Mutating an antibody Fv against nucleoid-associated protein IVW54_07035

The binder covers a patch of strands, a glycine-rich loop and neighboring helices on the bacterial nucleoid-associated protein IVW54_07035. Every structure and binding effect described here is computed, and none is measured.

Target sequence: MSDDLESGRPNFDIGSLLKQAQELQGKLKQMQEQAGDKVVESSSGGGMVRATVDGLMRVRKIEIDPALLAANDKAMLEDMVVAAINDGLRRAQEIVGSEINQINPFAMLKNPGE

Starting Fv: VH: QVQLVQSGAEVKKPGSSVKVSCKASGGTFKYEVFSWVRQAPGQGLEWMGSILAVINKGNYAQKFQGRVTITADESTSTAYMELSSLRSEDTAVYYCAREEESYLDHWGQGTLVTVSS VL: DIQMTQSPSSVSASVGDRVTITCRASQGNSYRLNWYQQKPGKAPKLLIYAASSLQSGVPSRFSGSGSGTDFTLTISSLQPEDFATYYCQQAGTYMTFGQGTKVEIK

Folding the sequences together gives this model.
């Protein structure tokens, strides 16, 4: 497969591996910068609280049904806001993680685990 | 543990309304979310809407908006689903279910509603 | 307005077989995907929530996987009590069920 097998060293040189690592780092940075455009909606309380969360794990918006505010139950409101946000964060993390896995750039670093 | 017991089977004429009850026990009811799901004979499951009991305001699937009303009565720990302007295609088993973190972990036994002339 | 499509609509299998059911969402934010089992004349029963979490009391031969738009329910070794219809369901403010997959005895 490679002319370097007789030297007893891996089929690569240090400069080439470093360049591949830099290109991978650049691709991951670009994906991270674009993650903010990935948004998800989540909810709690049967839709009484809705959250919009992006791929940078930022909460962009919270929408609370006026009926929940009118109930005047601070503890319930706080619990539902926490639940909607945490659900949104989990969903955003899965979407970003799924897109990173689909690229799978580490699979093309053949025999780097040496 | 949470149990959901629904009202009995009903036979209705087209154009009328039906109101199905779902009595909950074993939970707090007030802070719980209840969903209604129907299943026509030989067909799949269809979500109709949900309610947070203490708020007593339904959130409905678009298909049923304007025909379905979901309510809750804390004093009796009972959720209700009312479907109006019945048609023959509304013949189905109607289920209530308790929602936990967006999944339906406890289900009632189902209520058969038959719409026929 | 997320649509859920299950495959296959039915499968004929023997006890001991590995059965795989897939569910595809029309949009890529369906990680809150649940699986239900329904036997004739009975209410549905929750098996899997949040794509891969096994509900209490459900045998370990059931497993769920997937993310984004593509999800899988696997029964590693089919048992006689597993002949039923299986539904996937995405959940959020609105809920949507797949059309169902019937697992029948061969």
């Amino acid at each position: 497969m490679s002319d370097d097998l007789e030297s007893g060293r891996p089929n690569f040189d240090i400069g080439s591996l470093l360049k591949q690592a830099q290109e991978l780092q650049g691709k991951l940075k670009q994906m991270q910068e674009q993650a903010g455009d990935k948004v998800v909606e989540s909810s709690s309380g049967g839709g009484m609280v809705r959250a919009t969360v992006d791929g940078l794990m930022r909460v962009r918006k919270i929408e609370i049904d006026p009926a929940l505010l009118a109930a005047n139950d601070k503890a319930m409101l706080e619990d539902m806001v926490v639940a909607a946000i945490n659900d949104g964060l989990r969903r955003a993390q899965e979407i970003v993680g799924s897109e990173i896995n689909q690229i799978n750039p580490f699979a093309m670093l053949k025999n780097p685990g040496e | 543990q949470v149990q959901l017991v629904q009202s009995g089977a009903e036979v209705k004429k087209p154009g009328s309304s039906v109101k199905v009850s779902c009595k909950a026990s074993g939970g707090t009811f007030k802070y719980e979310v209840f969903s209604w799901v129907r299943q026509a004979p030989g067909q799949g499951l269809e979500w109709m809407g949900s309610i947070l009991a203490v708020i007593n305001k339904g959130n409905y699937a678009q298909k049923f908006q304007g025909r379905v009303t979901i309510t809750a009565d804390e004093s009796t720990s009972t959720a209700y689903m009312e479907l109006s302007s019945l048609r023959s295609e509304d013949t189905a088993v109607y289920y209530c279910a308790r929602e936990e973190e967006s999944y339906l972990d406890h289900w009632g036994q189902g209520t058969l509603v038959t719409v026929s002339s | 307005d997320i649509q859920m499509t299950q495959s296959p609509s039915s499968v004929s299998a023997s006890v001991g077989d590995r059965v795989t059911i897939t569910c595809r969402a029309s949009q890529g934010n369906s990680y809150r995907l649940n699986w239900y089992q329904q036997k004739p004349g009975k209410a549905p029963k929750l098996l899997i929530y949040a794509a891969s979490s096994l509900q209490s009391g459900v045998p370990s031969r059931f497993s769920g996987s997937g993310s984004g738009t593509d999800f899988t329910l696997t029964i590693s070794s089919l048992q006689p009590e597993d002949f039923a219809t299986y539904y996937c369901q995405q959940a959020g403010t609105y809920m949507t069920f797949g059309q169902g997959t019937k697992v029948e005895i061969k």

Binder residues carry H: (heavy) or L: (light), target residues have no prefix, and numbering is sequential along each chain. Each trial is compared with the parent sequence, the best design so far.

Trial 1. Q: Any predicted binding penalty from H:L52I + L:Y31K + L:T93I? A: Yes, a penalty. In the parent, H:L52 rests on G45, M48 and M80, L:Y31 on R91, and L:T93 on R50. The variant cannot be placed reliably. Lysine near R91 might be repelled, but no mutation is isolated.

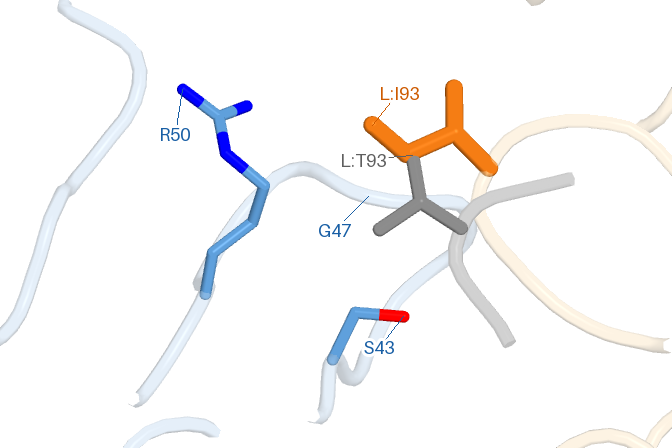
L:T93I beside S43, G47 and R50, with the old side chain gray, the new one orange and target residues blue. Here and below, any dashes link polar atoms that lie close in one sampled model; the text follows the consensus of the predictions, so the two can differ.

Trial 2. Q: Is the interaction likely to be reinforced by H:V54I + H:I55L + H:E101F? A: No, likely undermined. H:V54 lies against M76 and H:I55 against M48, A67 and L68, while H:E101 has no lasting contact. The new pose is uncertain, so reshaped hydrophobic packing is only a possible cause.

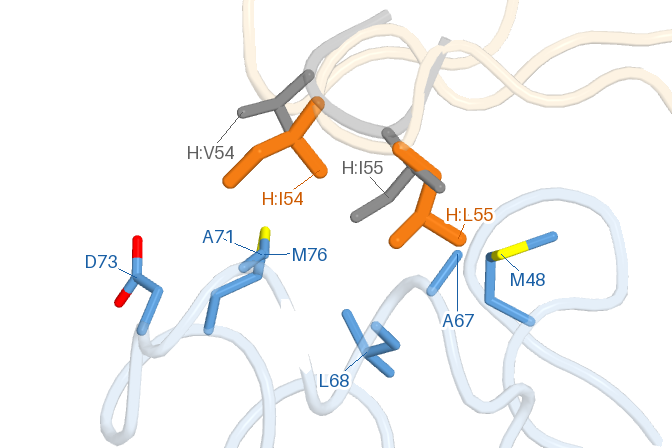
H:I55L + H:V54I near M48, L68 and M76, overlaid on the parent's pose.

Trial 3. Q: Should I expect H:L52I to leave binding intact, or change it? A: Expect a change for the worse. The CDR-H2 leucine fits against G45, M48 and M80, whereas isoleucine yields no dependable pose. Branching nearer the backbone probably spoils that fit, and could suffice to explain trial 1.

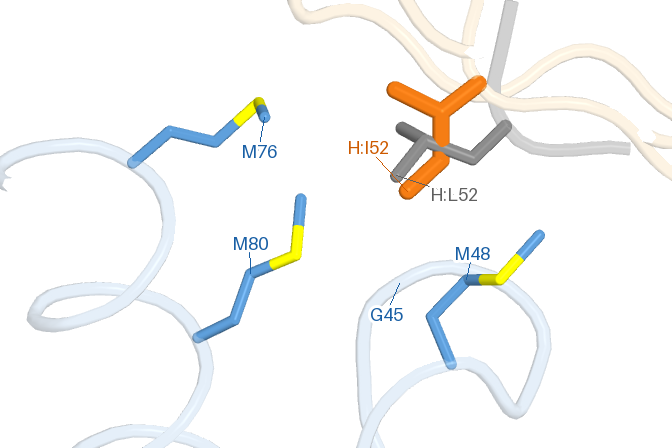
H:L52I beside G45, M48 and M80.

Trial 4. Q: Is predicted binding lost with H:V54W + L:N29Q + L:T93Q? A: Yes, it declines. The parent has H:V54 on M76, L:T93 on R50, and L:N29 grazing V40 and I95. Tryptophan may crowd the M76 helix, though the pose is unresolved and either glutamine could contribute.

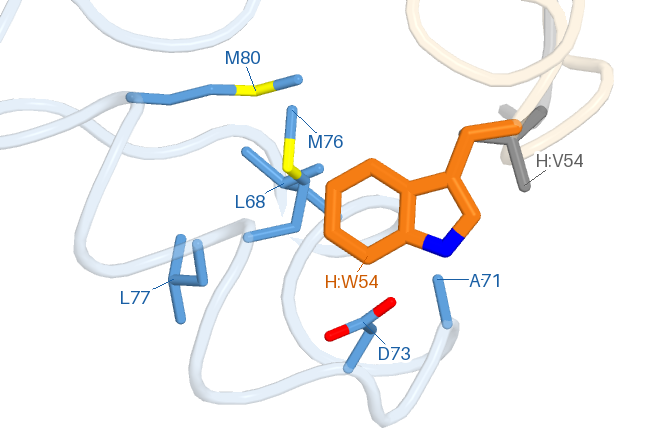
H:V54W near L68, M76 and M80.

Trial 5. Q: Does the model show a penalty from H:L52Q + H:K57N + L:N29W? A: Yes, it does. These put a polar amide beside M48 and M80, remove the H:K57 salt bridge to D65, and add bulk near V40 and I95. No trustworthy pose emerges, but trial 3 makes losing the leucine a plausible cause.

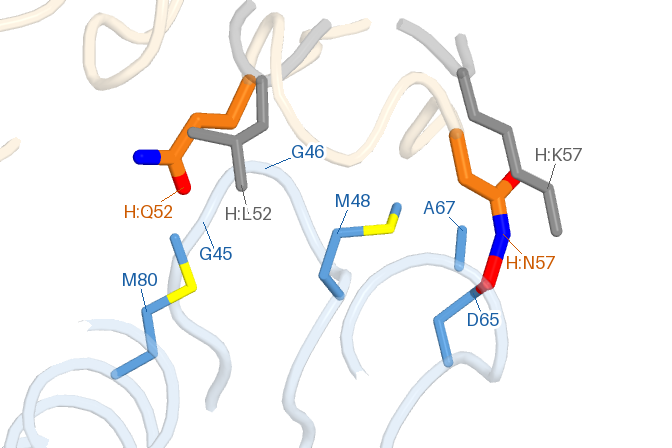
H:L52Q + H:K57N near M48, D65 and M80.

Trial 6. Q: Is H:K57A likely to reinforce the interaction? A: No, likely left as is. Alanine gives up the D65 salt bridge and just brushes M48 and A67, while H:I55 gains contact with A71. The bridge seems dispensable, perhaps because water competes for its charges. The parent stays.

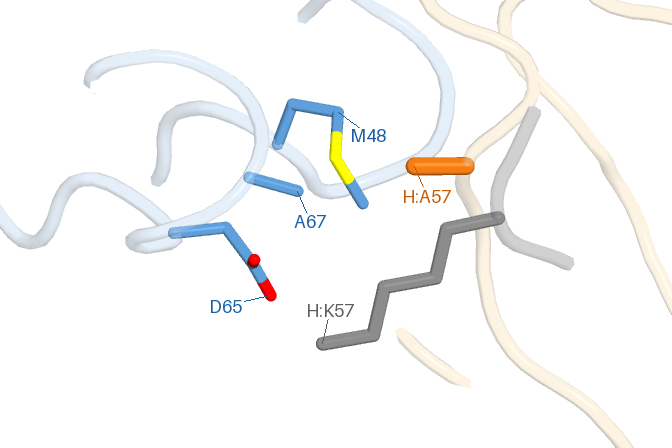
H:K57A beside M48, D65 and A67.

Trial 7. Q: Should I expect H:Y31W + L:R32W + L:G92L to change binding? A: Yes, for the worse. H:Y31 hydrogen-bonds to D73 and leans on M76, L:R32 forms a salt bridge with D87, and L:G92 skims S43. Bulky hydrophobic replacements may suit these polar partners poorly, but the variant's placement is too doubtful to tell.

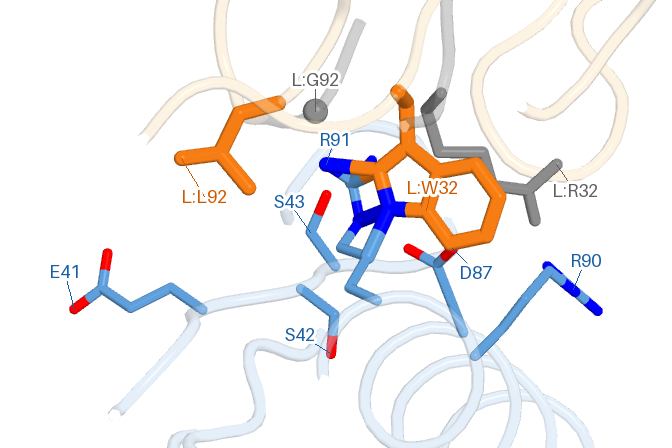
L:R32W + L:G92L near S43, D87 and R91.

Trial 8. Q: Is modelled binding lost with L:Y31S? A: No, it's preserved. The CDR-L1 tyrosine lies against R91, whereas serine only grazes R90, R91 and E94. The ring apparently adds little, but with no gain the parent is kept.

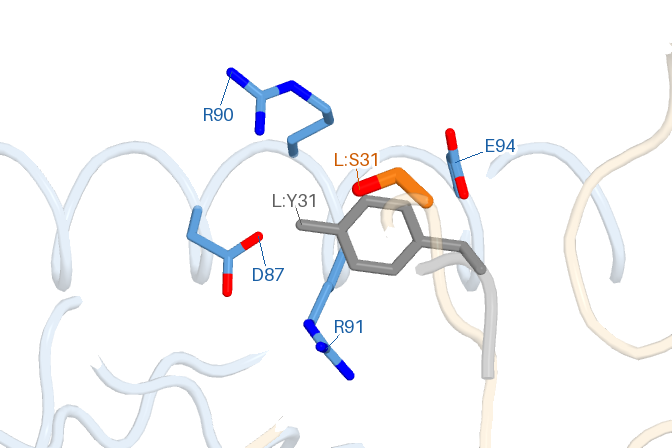
L:Y31S beside R90, R91 and E94.

Trial 9. Q: Any computed binding penalty from H:N59L? A: Yes, a penalty. H:N59 hydrogen-bonds to the backbone of G46 in the glycine-rich loop. Leucine is similar in size but cannot make that bond, which probably explains the decline and the lack of a reliable pose.

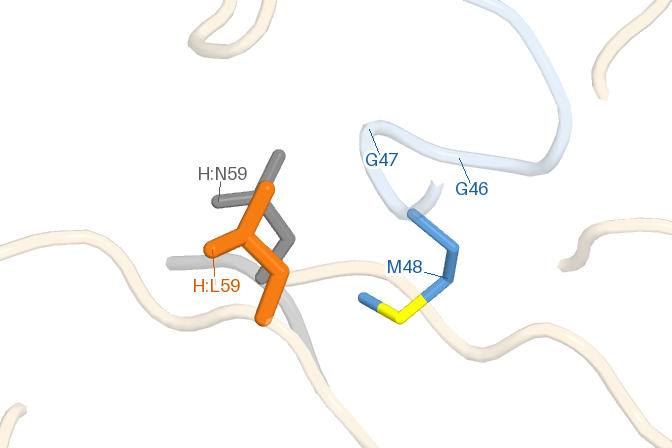
H:N59L beside G46, G47 and M48.

Trial 10. Q: Is the interaction likely to be reinforced by L:G92N? A: Yes, likely reinforced. Glycine in CDR-L3 only skims S43, while asparagine reaches lightly to E41, S42, S43 and R91. A small amide plausibly suits this polar strand, though such faint contacts explain the gain only partly. L:G92N joins the parent sequence.

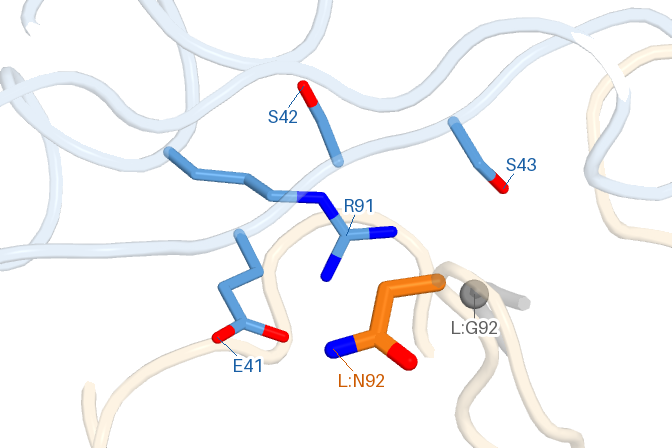
L:G92N beside E41, S42, S43 and R91.

Trial 11. Q: Should I expect H:V33T + L:N29Q + L:Y31E to leave binding intact? A: No, expect it to weaken. H:V33 covers G45 and G46, L:N29 brushes V40 and R91, and L:Y31 rests on R91. Threonine makes the loop contact more polar, and glutamate could meet repulsion from E94. With the pose unsettled, neither explanation is established.

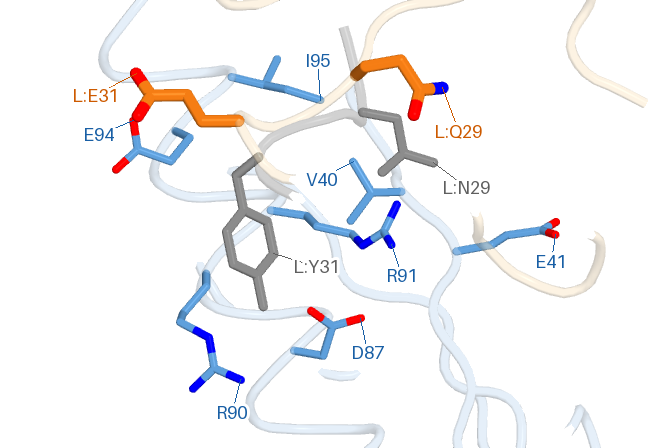
L:Y31E + L:N29Q near V40, R91 and E94.

Trial 12. Q: Is predicted binding lost with H:K57A + L:N29I + L:R32Y? A: Yes, it declines sharply. The salt bridges from H:K57 to D65 and L:R32 to D87 both go, and isoleucine replaces the amide near V40 and R91. No credible pose is found. Since H:K57A was harmless earlier, suspicion falls on the light-chain mutations.

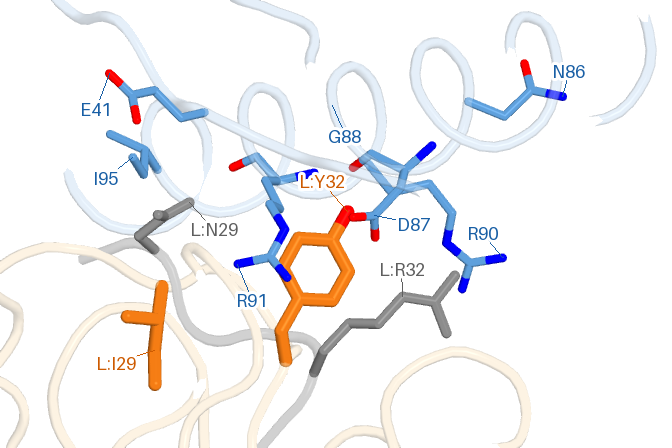
L:R32Y + L:N29I near D87, R91 and I95, overlaid on the parent's pose.

Trial 13. Q: Any predicted penalty from H:K57A + L:R32Y + L:T93V? A: None, and no bonus either. The same salt bridges go, but L:Y32 hydrogen-bonds to D87 and the E41 backbone, and lies against E41 and R91. L:V93 keeps the R50 contact and adds G47, while L:A91 loses its backbone bond to R91. The contrast with trial 12 implicates L:N29I there, unless L:T93V compensates here. The parent stays.

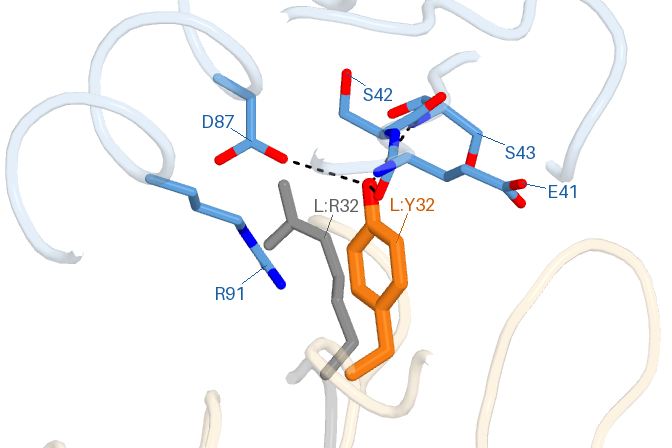
L:R32Y near E41, D87 and R91, with the old binder overlaid on the new pose.

Trial 14. Q: Is the interaction likely to be reinforced by H:K57A + H:E101D + H:S102H? A: Yes, likely by a large margin. In CDR-H3, H:E101 has no lasting partner and H:S102 only grazes R91. Now H:D101 forms a salt bridge with R90, and H:H102 rests on S43, hydrogen-bonding to its backbone and to D87. Histidine can donate and accept hydrogen bonds, which suits linking strand and helix. L:N92 also bonds to the S43 backbone, L:N29 meets I95, and L:T93 shifts from R50 to G47. H:K57A again drops the D65 bridge and was neutral alone, so the CDR-H3 pair probably drives the gain. All three are carried forward.

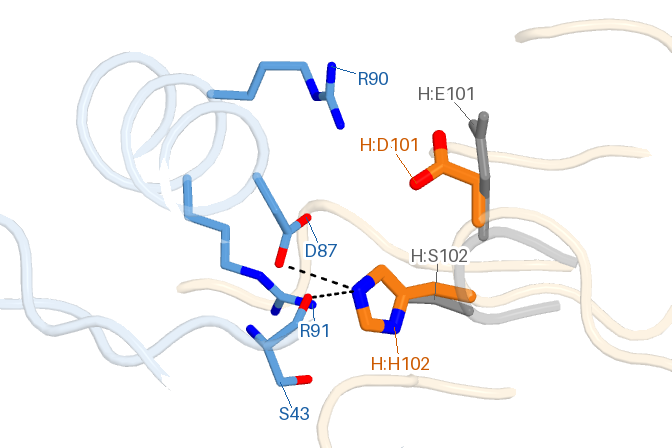
H:S102H + H:E101D beside S43, D87 and R90.

Trial 15. Q: Should I expect H:L52D + H:A57F + H:G58I to leave binding intact, or change it? A: Expect a change, much for the worse. Aspartate puts a charge where leucine meets M48 and M80, and large side chains replace small residues that brush M48. Burying charge and crowding are both plausible costs, but the variant has no dependable placement.

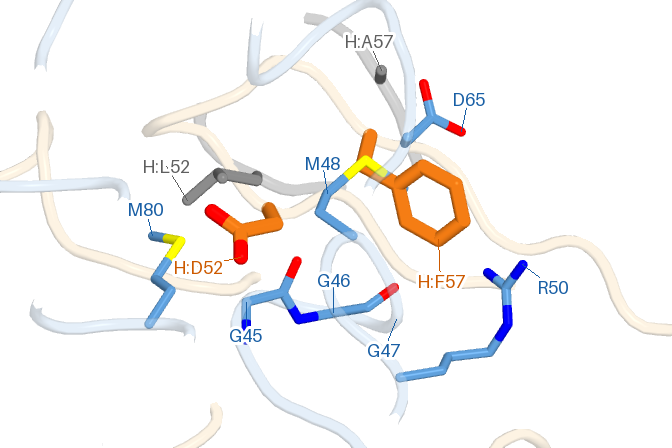
H:L52D + H:A57F near M48, D65 and M80, overlaid on the parent's pose.

Trial 16. Q: Is modelled binding lost with H:F29R + L:R32Y + L:T93V? A: No, it's gained. L:R32 pairs with D87 but sits near the like charges of R90 and R91. Neutral tyrosine hydrogen-bonds to D87 and R90 and lies against R91, plausibly easing repulsion. L:V93 gives up threonine's bonds to S43 and regains R50. Heavy position 29 has no lasting contact either way, yet H:K30 gains a salt bridge and H:Y31 a hydrogen bond to D79. Some light-chain contacts with R90, R91 and the S43 backbone lapse. The light-chain pair brought no net gain in trial 13, so the new parent context or H:F29R may matter. All three are kept.

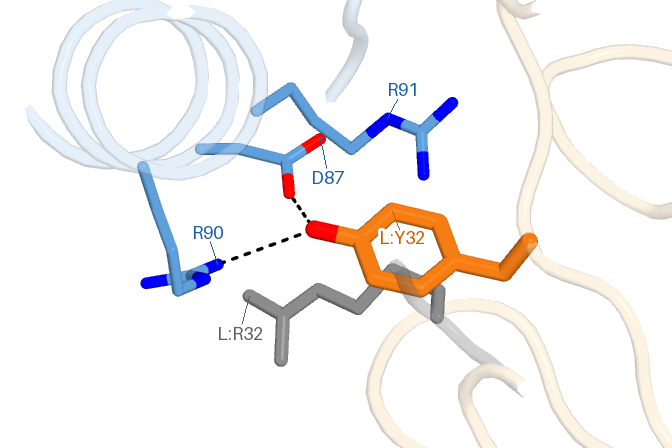
L:R32Y beside D87, R90 and R91.

Trial 17. Q: Any computed binding penalty from H:Y103A + H:L104F + L:M95S? A: None, and no bonus either. These CDR-H3 and CDR-L3 positions make no lasting target contact before or after, which may explain the tolerance. L:N29 loses I95 and L:Y32 its bond to R90, at no evident cost. The parent is unchanged.

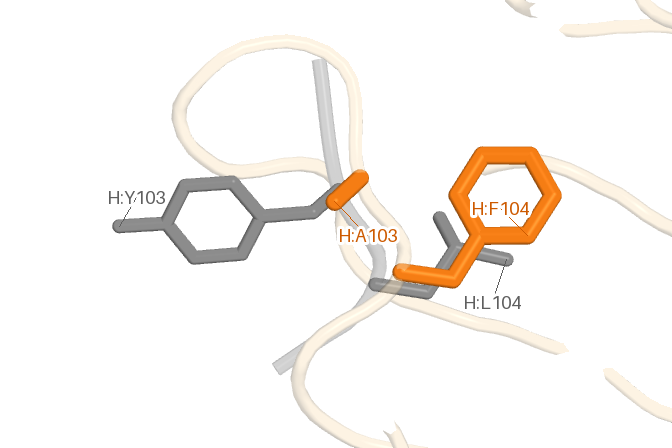
H:Y103A + H:L104F, with no target residue close enough to draw.

Trial 18. Q: Is the interaction likely to be reinforced by H:I55K + L:N92Q + L:Y94D? A: No, likely badly undermined. H:I55 nestles among M48, A67, L68, A71 and M76, a poor setting for lysine's charge. L:N92 hydrogen-bonds to S43 and the E41 backbone, where glutamine may be too long, and L:Y94 only grazes R50. The new pose is unreliable, and the causes cannot be separated.

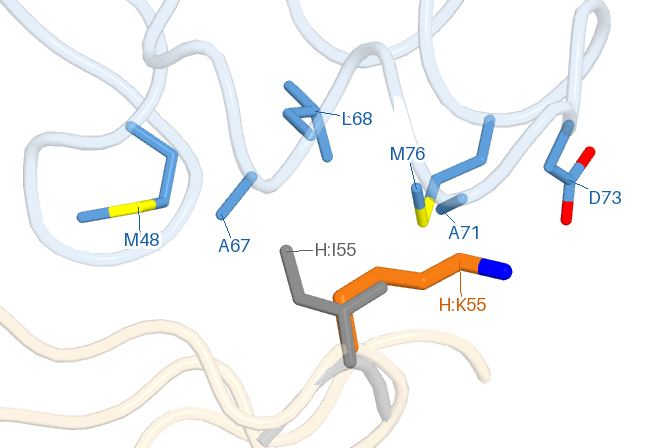
H:I55K near M48, L68, A71 and M76.

The best design overall comes from trial 16 and carries H:F29R + H:K57A + H:E101D + H:S102H + L:R32Y + L:G92N + L:T93V. It is predicted to bind far better than the start, with moderate confidence in its interface.

Final Fv: VH: QVQLVQSGAEVKKPGSSVKVSCKASGGTRKYEVFSWVRQAPGQGLEWMGSILAVINAGNYAQKFQGRVTITADESTSTAYMELSSLRSEDTAVYYCAREEDHYLDHWGQGTLVTVSS VL: DIQMTQSPSSVSASVGDRVTITCRASQGNSYYLNWYQQKPGKAPKLLIYAASSLQSGVPSRFSGSGSGTDFTLTISSLQPEDFATYYCQQANVYMTFGQGTKVEIK

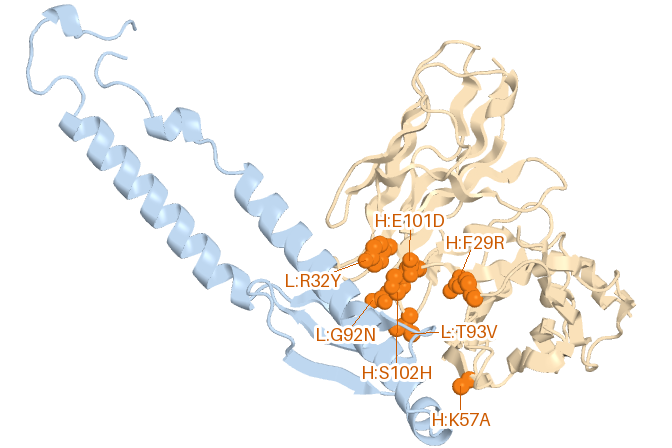
The whole final complex, with the target pale blue, the binder pale orange and side chains that differ from the start as orange spheres.

On the hydrophobic patch around M48, L68, M76 and M80, the predictions favor aliphatic side chains: H:L52, where even isoleucine is penalized, alongside H:V54 and H:I55. At the glycine-rich loop, they favor keeping H:V33 and the H:N59 amide that bonds to the G46 backbone.

Across E41, S43, D87, R90 and R91, they favor hydrogen-bonding side chains: L:N92, which helps alone, and H:H102 and L:Y32, which arrive in improved combinations. H:D101 does too, though its R90 bridge is not seen in the final model. H:K30 and H:Y31 engage D79, L:V93 covers G47 and R50, and the D65 bridge and L:Y31 ring appear optional.

The predictions discourage removing the H:N59 amide or replacing H:L52. On the weaker evidence of combined mutations, they also discourage charge or extra bulk against the hydrophobic patch, and substitutions at L:N29.